Designing a minibinder against a bacterial CHC2-type zinc finger domain-containing protein

Target sequence: MPDTWVTDLTHFLQDGRLHPALPGPAHRLVEHLGAIVAAVTSVEPDDPLGVRCRRRPGRKPCPGPVDGFIDPESHEICWFCVACGDNGFISNWENTLWDCRNAQSEPRH

Starting binder sequence: LEEVKERMLKIIEENAGNNYIAYFLVLKEMRKVVRERKLSKEEIREVAEEVWAELIKVIRPKPGAPSFSFNSFLQLLQ

In silico complex, binder last:
Amino acid sequence: MPDTWVTDLTHFLQDGRLHPALPGPAHRLVEHLGAIVAAVTSVEPDDPLGVRCRRRPGRKPCPGPVDGFIDPESHEICWFCVACGDNGFISNWENTLWDCRNAQSEPRH
Amino acid sequence: LEEVKERMLKIIEENAGNNYIAYFLVLKEMRKVVRERKLSKEEIREVAEEVWAELIKVIRPKPGAPSFSFNSFLQLLQ
């Protein structure tokens, strides 16, 4: 049965920046989740995120890409691996250092 | 449209043992079909209504996770 992860990004942040005392495993987790946030907020709809699944069944990397979207009612990011079904929800991602919507606040040529 | 409905129902059946993956995979595949076949809003709603009726039978909410609604499902397809 695939795991479902419910994550609130404020647990990893201090004053809008990564908490300076994060242990290595927590730091790696937040980098993965942050990559998902950055991808979801920067790609065009239906484009690949370019994020790989973090699971390593039997110490072998899962081949799956991660996909995701923003739920229009909850405003949480929903993400899932298309191969193994690892999935989760990310709350409090808006206006974090990973939120790339602000990079598109003005038209570009 | 009947072929699209049958495809989505098969995905639901194949993934019924998981709380959310059936919903995510159906959403992903439906968005692809909508784009590829350029379905109208009326066609999207027709398929979405039948598919949603089956999806809600397999979704099992996890504490702390957001609730899903038909409105969210439909908005993500349009």

The site is a stretch of target strands bearing Phe69, Cys78, Phe80 and Phe89, edged by the acidic Asp46, Asp67 and Glu73. The 78-residue binder meets it with helices 2 and 4 and with loops. All structures and binding effects here come from prediction, not from experiment. Each trial alters the parent sequence, the best design so far, and its substitutions carry forward only if it improves on that parent.

1. Q: What does F24W+R35L do in helix 2? A: It is expected to hurt. Binder Phe24 lies against target Phe69, Cys78, Phe80, Asn87 and Phe89, and the bulkier tryptophan loses Phe69 and Asn87. Binder Leu35 cannot form arginine's salt bridge to target Asp46. Either loss could be responsible.

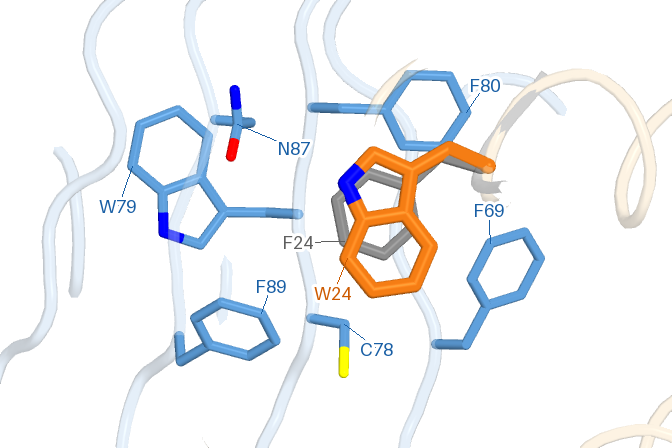
F24W, old side chain gray and new orange, with target residues including Phe69, Phe80 and Phe89 in blue. Throughout, dashed lines are the polar contacts of just the one model drawn; the text counts only contacts that most of the models share.

2. Q: How does K10R+I21L fare? A: This pair is expected to help, and joins the parent sequence. Binder position 10, in helix 1, makes no lasting target contact. In helix 2, Leu21 keeps target Gly85 but gives up Phe80. The contacts do not explain the gain.

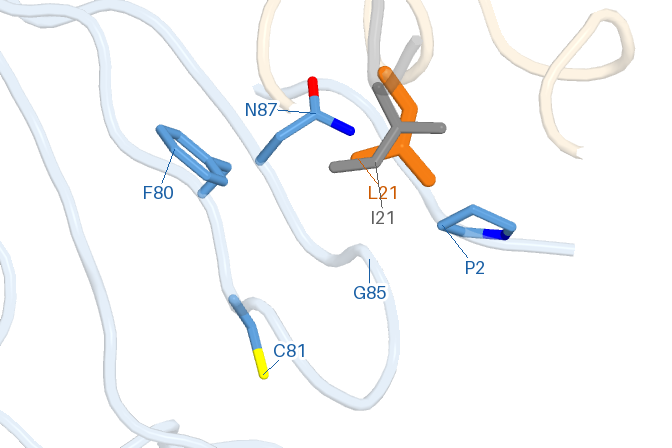
I21L with target Phe80, Gly85 and Asn87.

3. Q: What about F24L+L27V? A: Together they are expected to hurt. Both smaller side chains keep their target partners, although binder Ala65 loses target Phe89 and binder Pro66 loses target Ser74. Leucine may fill this aromatic patch less well than a flat ring.

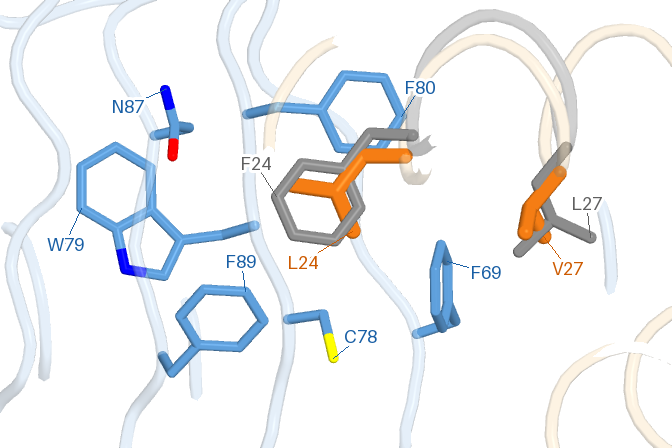
F24L+L27V with target Phe69, Cys78, Phe80 and Phe89.

4. Q: What follows from Y20F+L21F+K28L+R35K? A: The set is expected to hurt badly. The new phenylalanines preserve existing contacts, but binder position 28 loses target Val82 and its salt bridge to Asp67, while binder positions 31 and 35 release target Asp46. Lost charge pairing is a plausible cause.

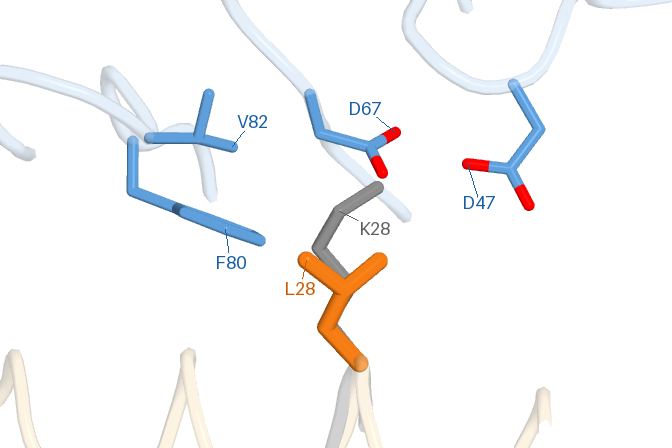
K28L with target Asp47, Asp67, Phe80 and Val82.

5. Q: How do the loop substitutions Y20S+P63F+G64L+S69R turn out? A: They are expected to hurt greatly. In the parent sequence, Tyr20 rests on target Thr4 and Phe89, Ser69 hydrogen-bonds to target Glu73, and Pro63 and Gly64 graze target Val6. The variant cannot be placed reliably, so the cause stays open.

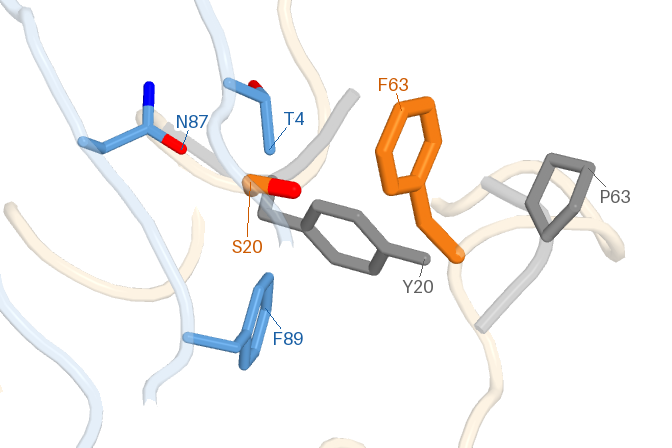
Y20S+P63F with target Thr4, Asn87 and Phe89.

6. Q: What comes of A16K+L27V+K32R+V33T? A: The combination is expected to help, and is carried forward. Binder Val27 touches target Phe69 as leucine did, while the other positions have no stable target partner before or after. No new contact accounts for the improvement.

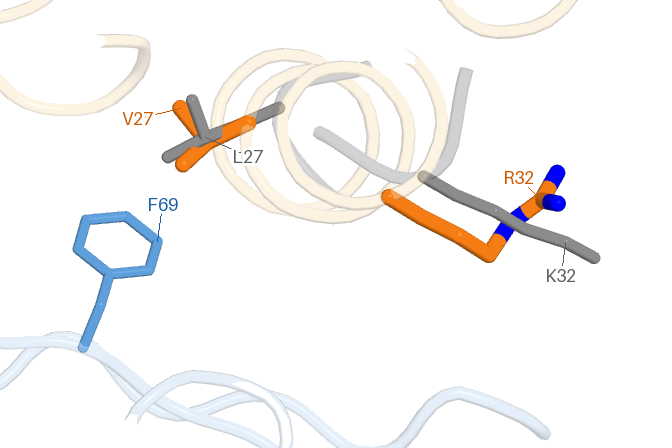
L27V+K32R with target Phe69.

7. Q: And E3D+F24L? A: It is expected to hurt. Binder position 3, in helix 1, has no regular target contact, whereas Leu24 loses target Phe89. Read alongside trial 3, this suggests that phenylalanine's broad ring covers the strands better.

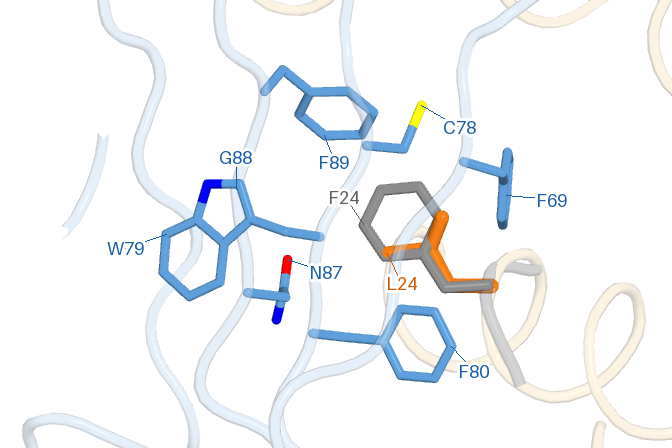
F24L with target Phe69, Cys78, Phe80 and Phe89.

8. Q: What happens with V27L+P66A+S72N+L76V? A: These are expected to hurt severely, leaving no dependable placement. Binder Pro66 had fitted against target Ser74, Glu76 and Phe89, and helix 4's Ser72 and Leu76 against target Pro72. Since binder Leu27 was tolerated earlier, a looser loop or altered helix 4 packing seems the likelier cause.

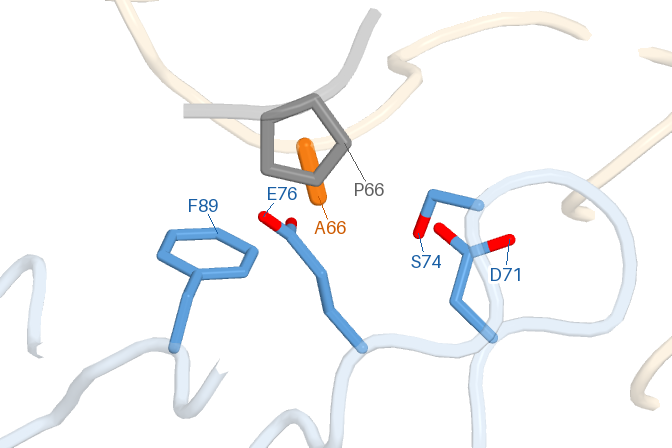
P66A with target Ser74, Glu76 and Phe89.

9. Q: Where does L21G+N71S lead? A: It is expected to hurt a great deal. Binder position 71, in helix 4, retains its hydrogen bond to target Glu73. Binder Gly21, however, leaves target Gly85 and only brushes Asn87. Glycine removes packing surface and may also destabilize helix 2.

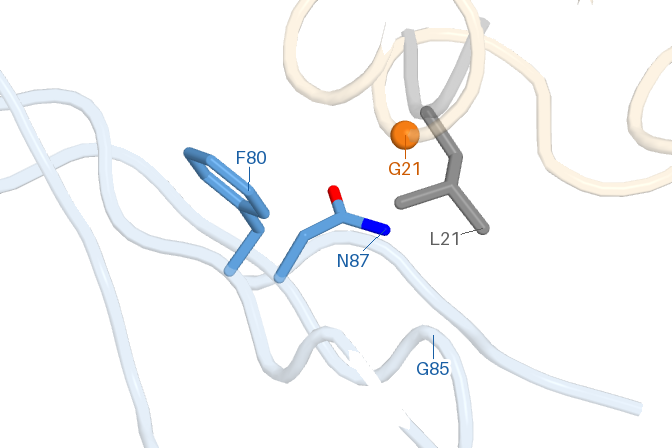
L21G with target Phe80, Gly85 and Asn87.

10. Q: What is the effect of R35K+S72Q? A: The pair is expected to hurt. Binder Lys35 maintains the salt bridge to target Asp46 without arginine's packing. Binder Gln72 loses target Pro72, and binder Ser69 no longer hydrogen-bonds to target Glu73. A short side chain may fit better beside this target loop.

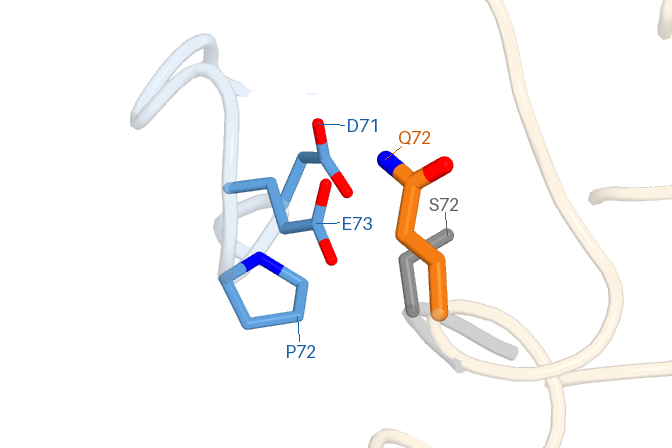
S72Q with target Asp71, Pro72 and Glu73.

11. Q: How does F24R+L76M compare? A: Expect it to hurt heavily. Binder Arg24 forms salt bridges to target Asp46 and Asp67 but abandons Cys78, Asn87 and Phe89, and the binder shifts. Binder Met76 retains leucine's partners. The new charge pairs apparently cannot replace the ring's packing.

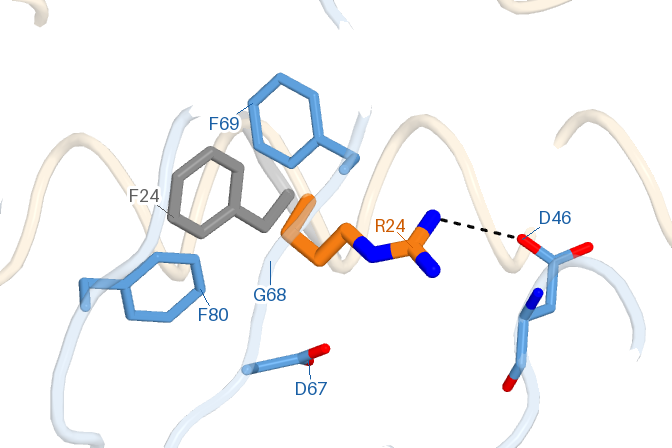
F24R, with the old binder overlaid on the new pose, and target Asp46, Asp67, Phe69 and Phe80.

12. Q: What does K62G+L76Q bring? A: It is expected to hurt markedly. Binder Gly62 loses target Thr4 and Val6, including the hydrogen bond to Thr4's backbone. Binder Gln76 trades packing against target Pro72 for a hydrogen bond to target Ile70's backbone. A detached loop or added polarity beside target Phe69 could each be costly.

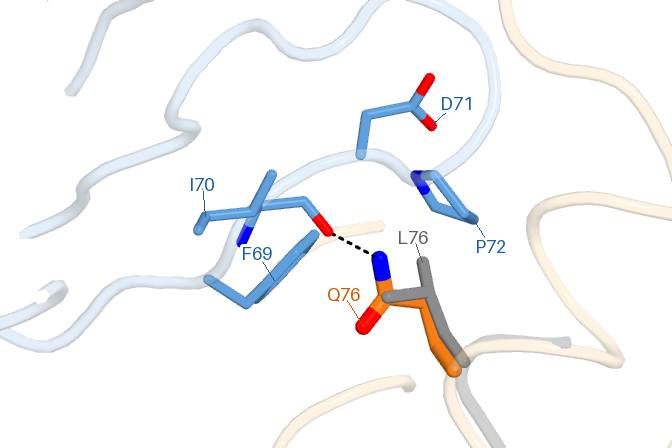
L76Q with target Phe69, Ile70 and Pro72.

13. Q: What of F24V+L76I? A: These substitutions are expected to hurt sharply. Binder Val24 reaches only target Phe69 and Phe80, while binder Ile76 keeps target Phe69 and Pro72. Reduced coverage probably matters, and both new residues are beta-branched, which helices tend to disfavor.

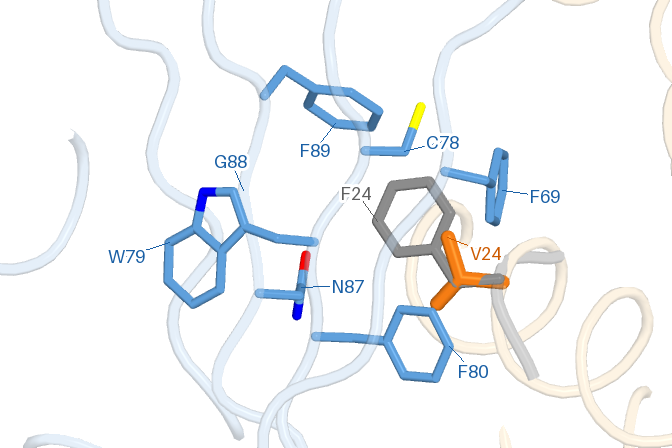
F24V with target Phe69, Cys78, Phe80 and Phe89.

14. Q: How does the design respond to L21R+P66E? A: The change is expected to hurt greatly, and no trustworthy arrangement emerges. Charges replace nonpolar binder residues that lay against target Gly85 and Phe89, respectively. Those surfaces may accommodate charge poorly, though neither substitution is isolated.

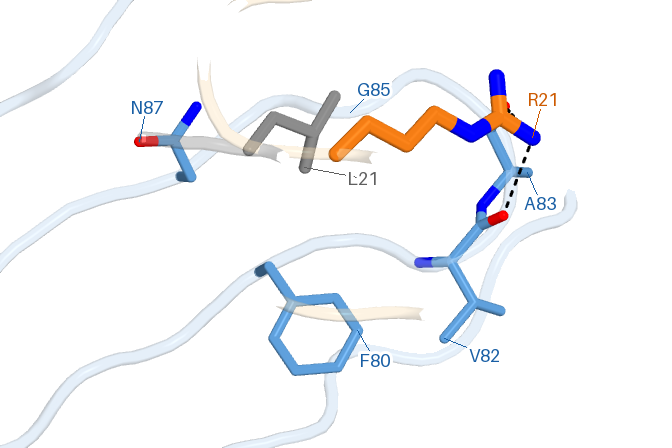
L21R with target Phe80, Val82 and Gly85.

15. Q: What results from R31E+F68Y? A: It is expected to hurt badly. Binder Arg31 only skimmed target Phe69, yet in the variant binder Arg35 loses target Asp46, perhaps because Glu31 brings negative charge near that acidic edge. Binder Tyr68 also loses target Cys78.

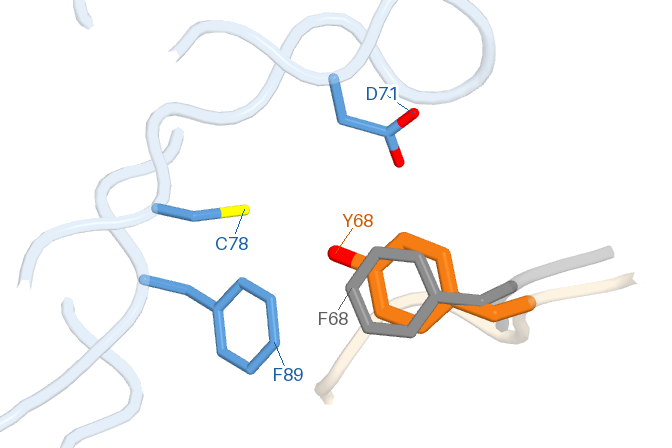
F68Y with target Asp71, Cys78 and Phe89.

16. Q: How does A65G+L76I play out? A: This pair is expected to hurt severely. Binder Gly65 lacks the methyl group that met target Phe89, and binder Arg35 switches from target Asp46 to Asp47. Binder Ile76 keeps its partners, but it also appeared in trial 13, so its shape may contribute.

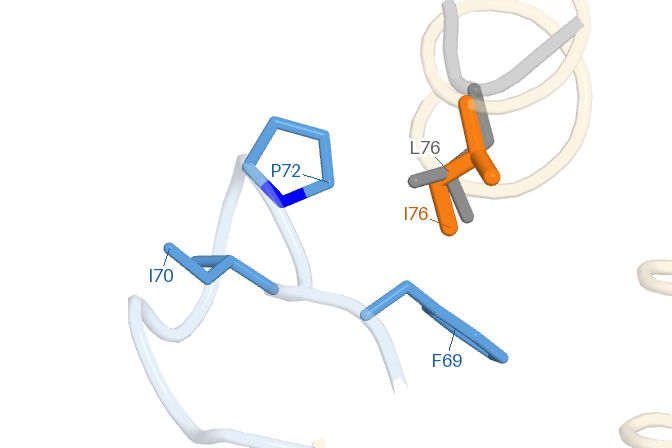
L76I with target Phe69, Ile70 and Pro72.

17. Q: What does K62Q+F68I do? A: It is expected to help, and both substitutions stay. Binder Gln62 preserves the hydrogen bond to target Thr4's backbone while releasing Val6. Binder Ile68 keeps only target Phe89, and binder Ser72 gains hydrogen bonds to target Asp71 and Glu73. The smaller loop residue may let helix 4 settle better, but the credit cannot be divided.

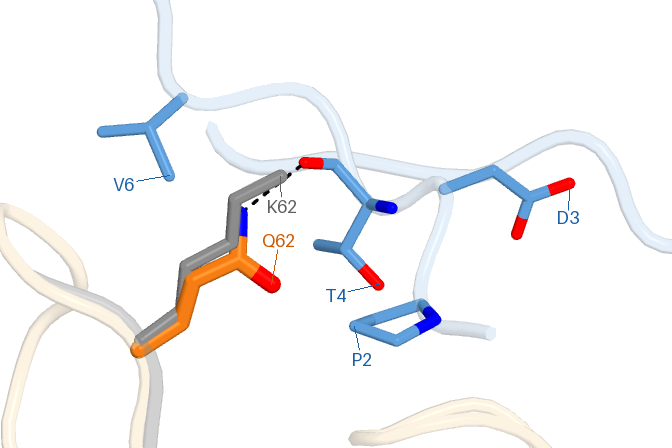
K62Q with target Pro2, Asp3, Thr4 and Val6.

The best design comes from trial 17, carries K10R+A16K+I21L+L27V+K32R+V33T+K62Q+F68I, and is predicted to bind far better than the start, with a confidently modelled interface.

Final sequence: LEEVKERMLRIIEENKGNNYLAYFLVVKEMRRTVRERKLSKEEIREVAEEVWAELIKVIRPQPGAPSISFNSFLQLLQ

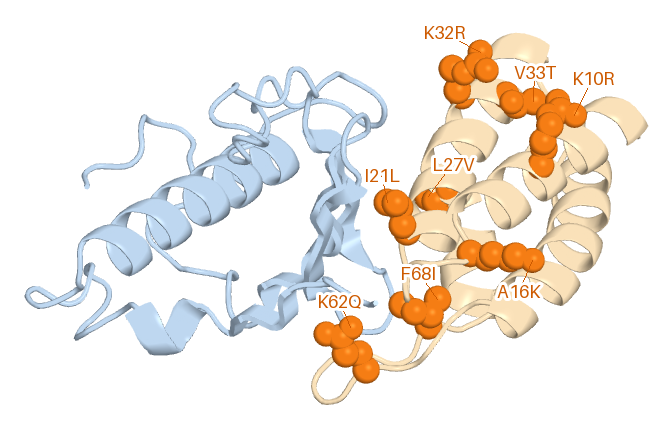
The final complex, target pale blue and binder pale orange, with side chains that differ from the start as orange spheres.

The predictions favor a nonpolar center with polar edges. On binder helix 2, that means Phe24 spanning the target's aromatic patch, flanked by Leu21, Leu25 and Val27. Binder Lys28 pairs with target Asp67, and binder Arg31 and Arg35 with target Asp46. In the binder loops, Tyr20, Ala65, Pro66 and Ile68 surround target Phe89, while position 62 offers a hydrogen bond donor to target Thr4's backbone. On helix 4, they favor a small polar Ser72 near target Asp71 and Glu73, and Leu76 against target Phe69 and Pro72.

They disfavor designs that replace binder Phe24, Pro66 or Leu76, remove positive charge facing the acidic edge, or put glycine at binder positions 21, 62 or 65. Because every trial combines substitutions, these preferences for individual positions remain inferences.